Interviewer: What is the target, and where is the binder meant to sit?

Designer: It is a LytR/AlgR family response regulator transcription factor from Lysinibacillus, possibly just one domain. The site is a largely helical surface bordered by loops.

Interviewer: The target sequence is: MFFILIRTILLDDEPLALISMEKHLQKFDRFEVIKTFTSVKDLLKEGPSLDFQVAFLDIEMKSMNGLDIAVLLKSWNESIYIVLLQPTETVLFKPLNYIQ

The starting binder, a nanobody numbered sequentially along its chain, is: EVQLVESGGGVVQPGGSLRLSCAASGFTLYTGATYWYRQAAGIERELIAAIYINGRTNYVDSVKGRFTISRDNSENTMYLQMNSLRAEDTGLYYCARLEFDLDDSTGRLSHFISWGQGTLVTVSS

How do they meet?

Designer: The binder's CDR3 loop covers target V40, L44, I69, V71 and L72, while CDR2 lies against target S75, W76 and E78. All structures and binding changes here are computed, not measured. Each mutant is compared with its parent, the best design so far.

Interviewer: Take T57S, L98F, F100M and L102H. T57 has no steady contact; in CDR3, L98 touches target V71, F100 target V71, L72 and S75, and L102 target V40, K41 and L44. What happens to binding?

Designer: It is predicted to deteriorate, so the parent stays. No reliable pose emerges, and no single mutation can be blamed.

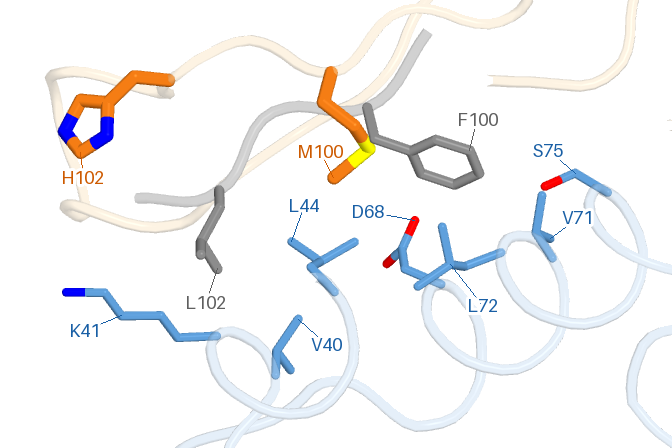
F100M and L102H near target V40, L44, V71 and L72, with old side chains gray, new ones orange and target residues blue. Each close-up shows one of several predicted models, with close polar atoms joined by dashes; the text counts only contacts that most of the models share.

Interviewer: Can L98Y, which replaces the leucine against target V71, out-bind the parent?

Designer: No, it is predicted to fall short. Its placement is uncertain, but a rigid ring may not fit where leucine does.

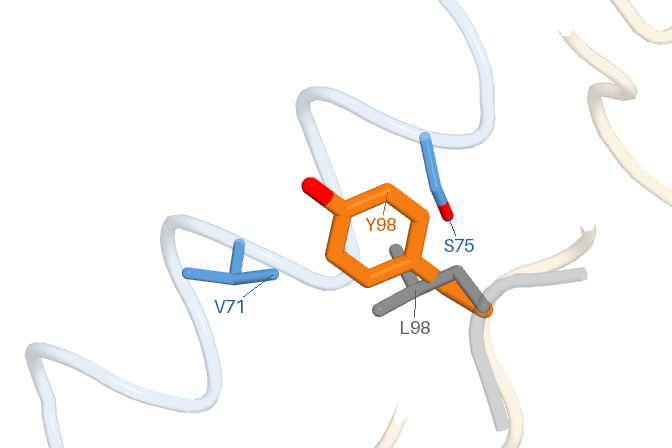
L98Y beside target V71 and S75.

Interviewer: In CDR3, R108 hydrogen-bonds to the backbone of target K62 and rests on target N65. How does R108H affect the bound state?

Designer: Its modelled stability is about the same, and the parent stays. Histidine keeps the N65 contact but loses the hydrogen bond, suggesting that bond adds little.

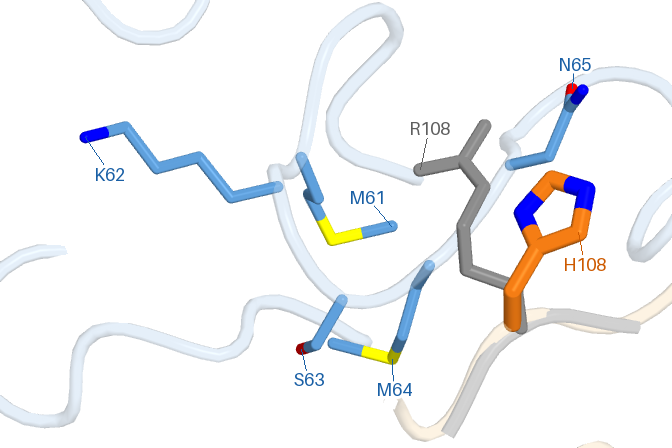
R108H beside the target loop from M61 to N65.

Interviewer: Consider I53G, F100P, D104P and H111F. I53 touches target W76, F100 covers the helix around target L72, D104 has no steady partner, and H111 meets target V71 and hydrogen-bonds to target D68. What happens to binding?

Designer: It is expected to weaken, and no dependable pose forms. The prolines may distort CDR3, and phenylalanine cannot make histidine's hydrogen bond, but these effects cannot be separated.

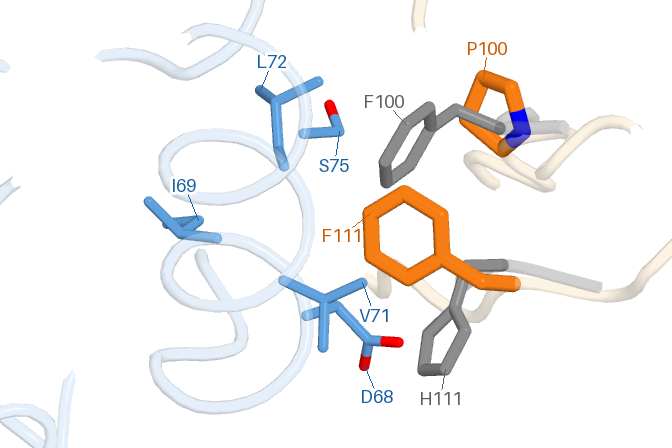
H111F and F100P near target D68, V71 and L72.

Interviewer: Now I53L, N54Q, F100V and L109G. I53 touches target W76, N54 grazes target W76 and N77, F100 meets target V71, L72 and S75, and L109 nestles among target V40, D68, I69 and L72. Can this mutant beat the parent?

Designer: No, the prediction is a tie, so it is not kept. The pose shifts. L53 touches target P48 and W76, Q54 hydrogen-bonds to the backbone of target P48 and L50, and V100 meets target L44, M64 and L72. Binder L53, Q54 and G109 make backbone hydrogen bonds with target S75, W76 and S63 respectively.

Elsewhere, binder D104 gains a salt bridge to target K41, while binder L102 leaves target V40 and binder R108 leaves target N65. Gains and losses may cancel.

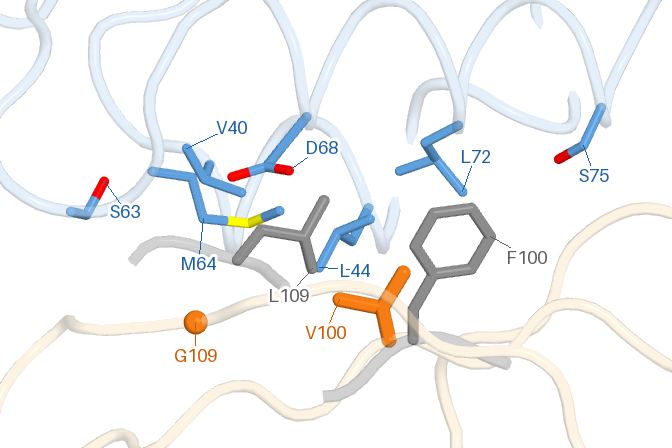
L109G and F100V near target L44, S63, M64 and L72.

Interviewer: What does L98F alone, at the contact with target V71, do to the bound state?

Designer: It is predicted to destabilise it, leaving the pose unresolved. Tyrosine also loses here, so the ring, more than the hydroxyl, seems to be the trouble.

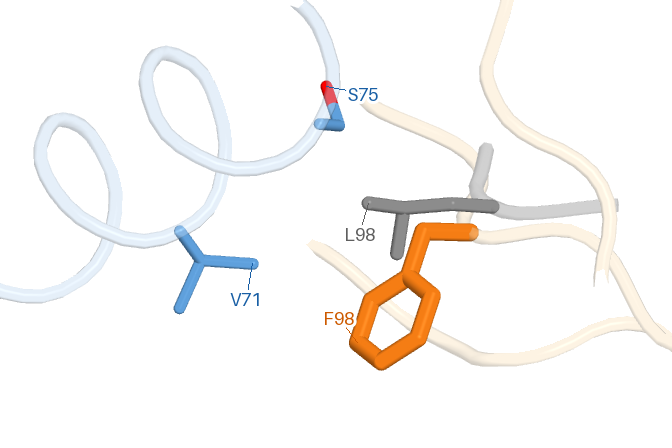
L98F beside target V71 and S75.

Interviewer: F100 lies across target V71, L72 and S75. What happens to binding with F100W?

Designer: Computed binding deteriorates. There is no trustworthy pose to inspect, but the larger indole may crowd the helix.

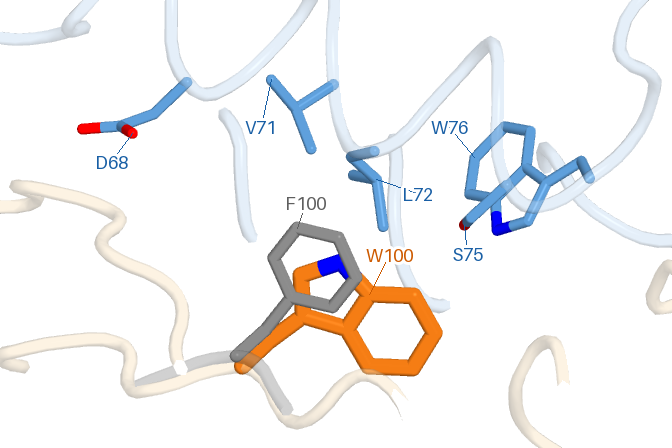
F100W near target V71, L72 and S75.

Interviewer: Take A33G, Y52P, I53V and L109V. In CDR1, A33 touches target S75; in CDR2, Y52 touches target S75 and E78, and I53 target W76. L109 sits by target V40 and I69. Can this mutant out-bind the parent?

Designer: No, it is expected to fall short, with no clear placement. Smaller side chains may thin the packing, and proline may bend CDR2.

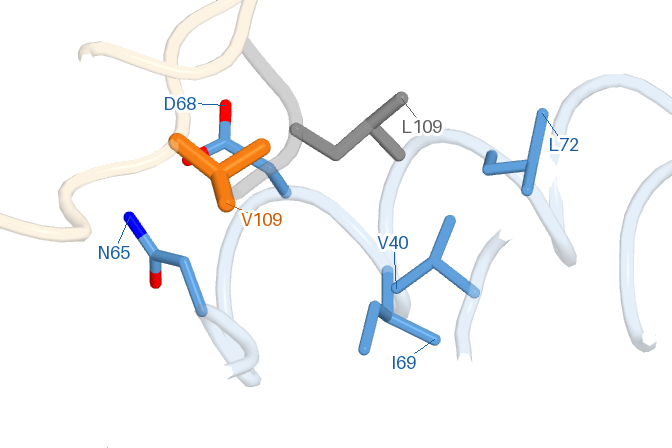
L109V among target V40, D68, I69 and L72.

Interviewer: Y52R and I53L change the contacts with target S75, W76 and E78, while L102F and L109Y change those around target V40. How does the bound state respond to all four?

Designer: It is modelled as less stable, without a settled pose. Two added rings might crowd target V40, though any of the mutations could contribute.

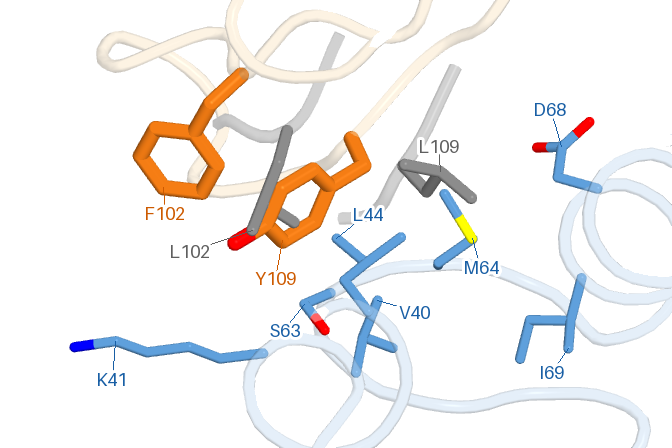
L109Y and L102F near target V40, K41, L44 and I69.

Interviewer: Next come I53T, T106Y, R108K and L109N. I53 meets target W76, T106 brushes target S63, R108 meets target K62 and N65, and L109 fills the patch around target I69. What happens to binding?

Designer: It is predicted to worsen, and the new contacts are uncertain. Putting polar groups in place of two hydrophobic contacts is a plausible cause.

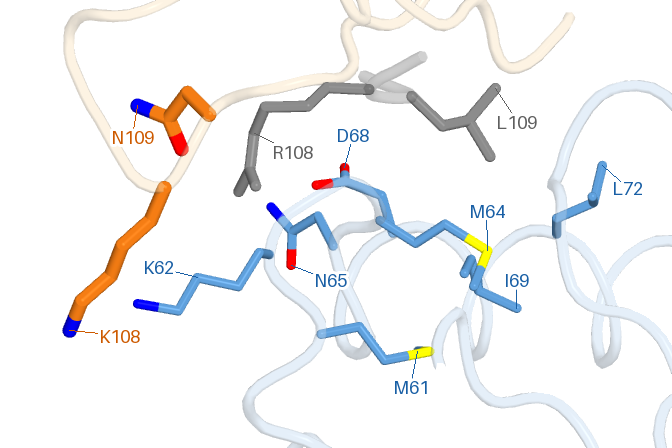
L109N and R108K near target K62, N65, I69 and L72.

Interviewer: Can L109T alone, replacing the leucine among target V40, D68, I69 and L72, outdo the parent?

Designer: No, its predicted binding is weaker, with no convincing pose. Threonine probably covers that patch poorly. The earlier glycine mutant ties, but with other mutations and a shifted pose.

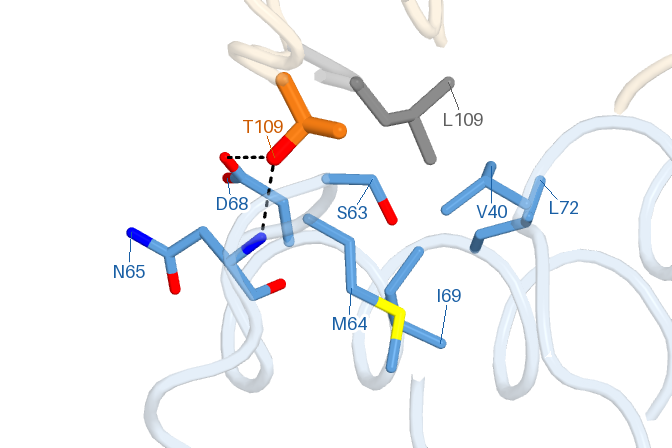
L109T among target V40, D68, I69 and L72.

Interviewer: Y52 rests against target S75 and E78. How would you characterise the impact of Y52F?

Designer: The bound state is predicted to be stabilised, and this becomes the parent. The ring keeps both contacts. Binder Y30 now reaches target L44, and binder N54 touches target W76 and hydrogen-bonds to target N77. Removing the hydroxyl may let the loops settle closer.

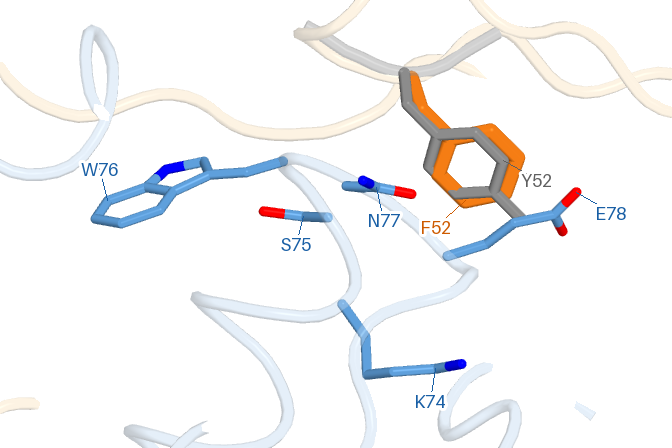
Y52F beside the target stretch from K74 to E78.

Interviewer: In this parent, I53 touches target W76 and shares a backbone hydrogen bond with target S75. What happens with I53L alone?

Designer: Predicted binding improves, so it is carried forward. Leucine keeps those contacts and adds a backbone hydrogen bond with target W76, while binder N58 gains a hydrogen bond to target E78. Moving the side-chain branch away from the backbone may help CDR2 align. In earlier combinations, the other mutations may mask this benefit.

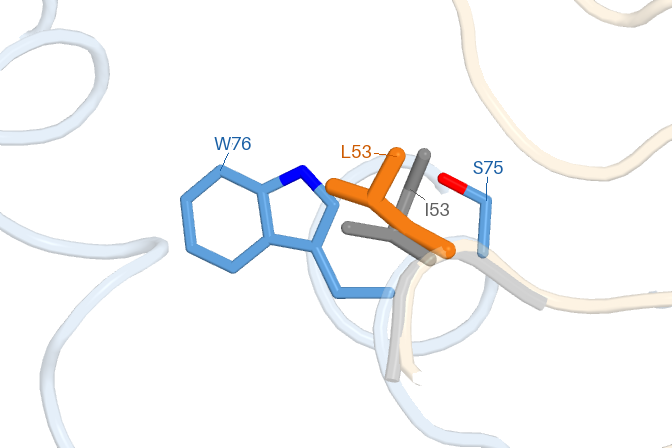
I53L beside target S75 and W76.

Interviewer: G107, in CDR3, only skims target V40 and S63. Can G107F out-bind the parent?

Designer: No, it is computed to fall short. The ring merely brushes target S63, so it may cost glycine's flexibility without adding useful packing.

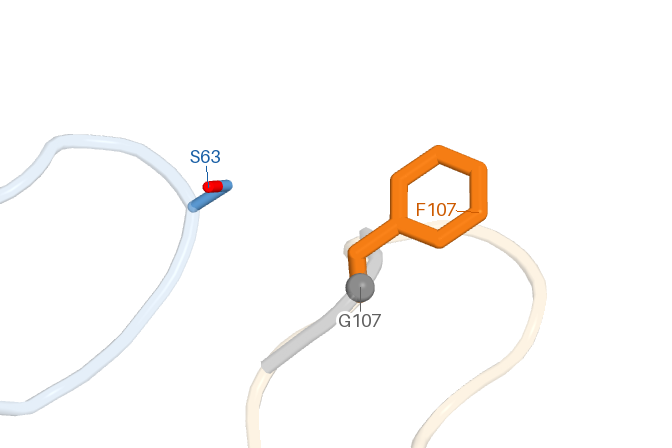
G107F near target S63.

Interviewer: Y30, in CDR1, leans on target L44. How does Y30L affect the bound state?

Designer: The prediction is destabilisation. Leucine still touches target L44, so the contacts do not explain the loss.

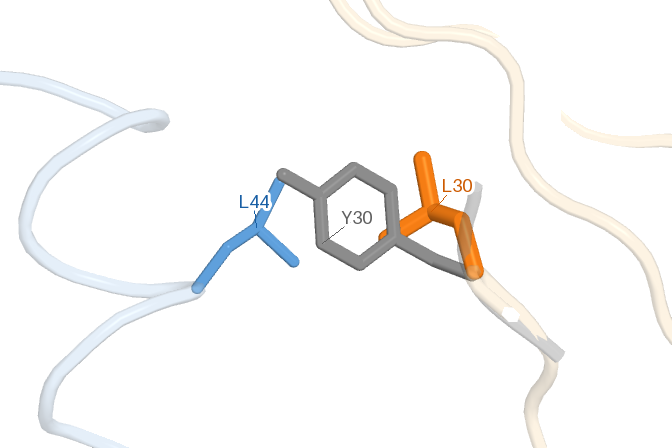
Y30L beside target L44.

Interviewer: Consider L29S and T34M in CDR1, with D101R and I113A in CDR3. Only I113 has a steady contact, with target I99. What happens to binding?

Designer: It is predicted to improve, and all four are kept. None of the new residues steadily touches the target, and binder L98 loses its contact with target V71. The contacts do not account for the gain, and no one mutation can take the credit.

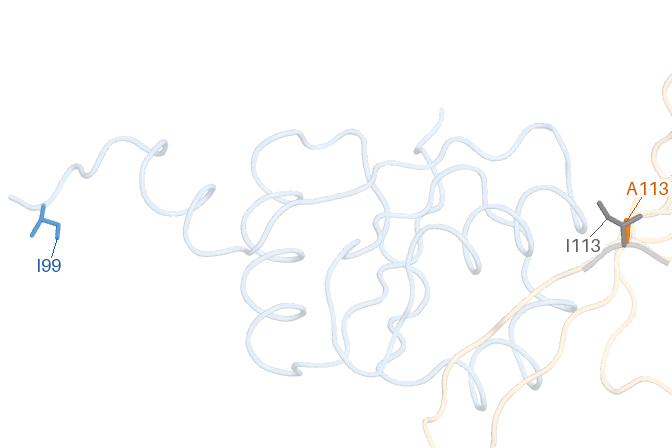
I113A near target I99.

Interviewer: L109 sits among target V40, D68, I69 and L72, and its backbone hydrogen-bonds to target N65. Can L109Y alone beat this parent?

Designer: No, it is predicted to fall far short. Tyrosine meets target V40, L44 and M64 instead, with a backbone hydrogen bond to target S63. Binder F100 loses target S75, and binder L102 loses target V40 and K41. The ring seems too large for leucine's place and probably displaces its neighbours.

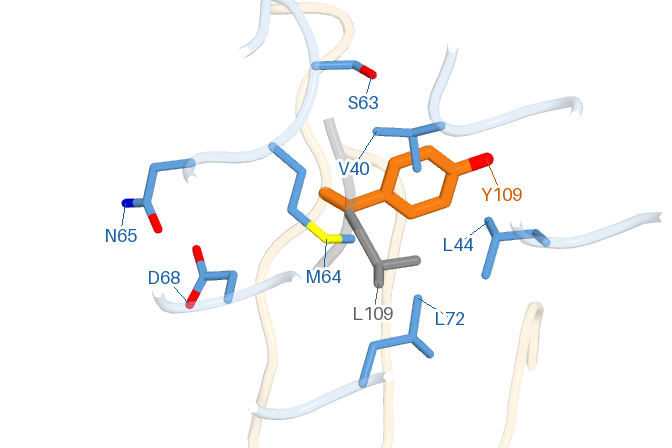
L109Y near target V40, L44, S63 and M64.

Interviewer: Which design is best overall?

Designer: The one carrying L29S, T34M, Y52F, I53L, D101R and I113A. Its predicted binding is far better than the starting design's, with moderate confidence in the interface.

Its sequence is: EVQLVESGGGVVQPGGSLRLSCAASGFTSYTGAMYWYRQAAGIERELIAAIFLNGRTNYVDSVKGRFTISRDNSENTMYLQMNSLRAEDTGLYYCARLEFRLDDSTGRLSHFASWGQGTLVTVSS

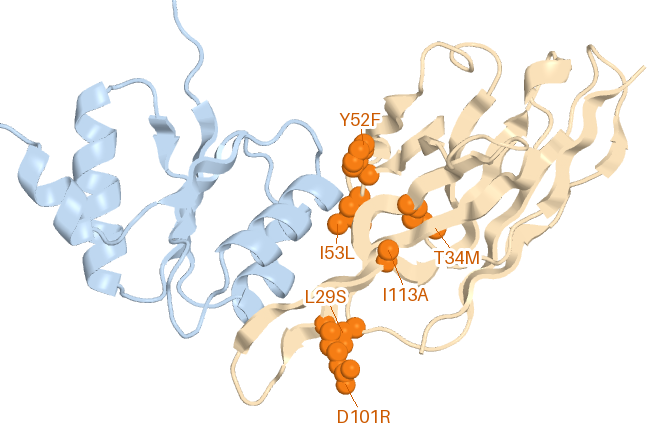
The final complex, with the target pale blue, the binder pale orange and side chains that differ from the start as orange spheres.

Interviewer: What does this target want from a binder?

Designer: The predictions favour closely fitted hydrophobic side chains in CDR3: leucine at 109 among target V40, I69 and L72, and phenylalanine at 100 across target V71, L72 and S75. Binder L102 covers target V40, K41 and L44, and binder H111 hydrogen-bonds to target D68, though neither is tested alone. Binder position 108 accepts arginine or histidine.

In CDR2, they favour phenylalanine at 52 and leucine at 53, with backbone hydrogen bonds to target S75 and W76. In CDR1, they prefer tyrosine to leucine at 30, against target L44.

They argue against aromatic rings at binder position 98, tryptophan at 100, phenylalanine at 107, and threonine or especially tyrosine at 109. On this surface, fit appears to matter more than added bulk.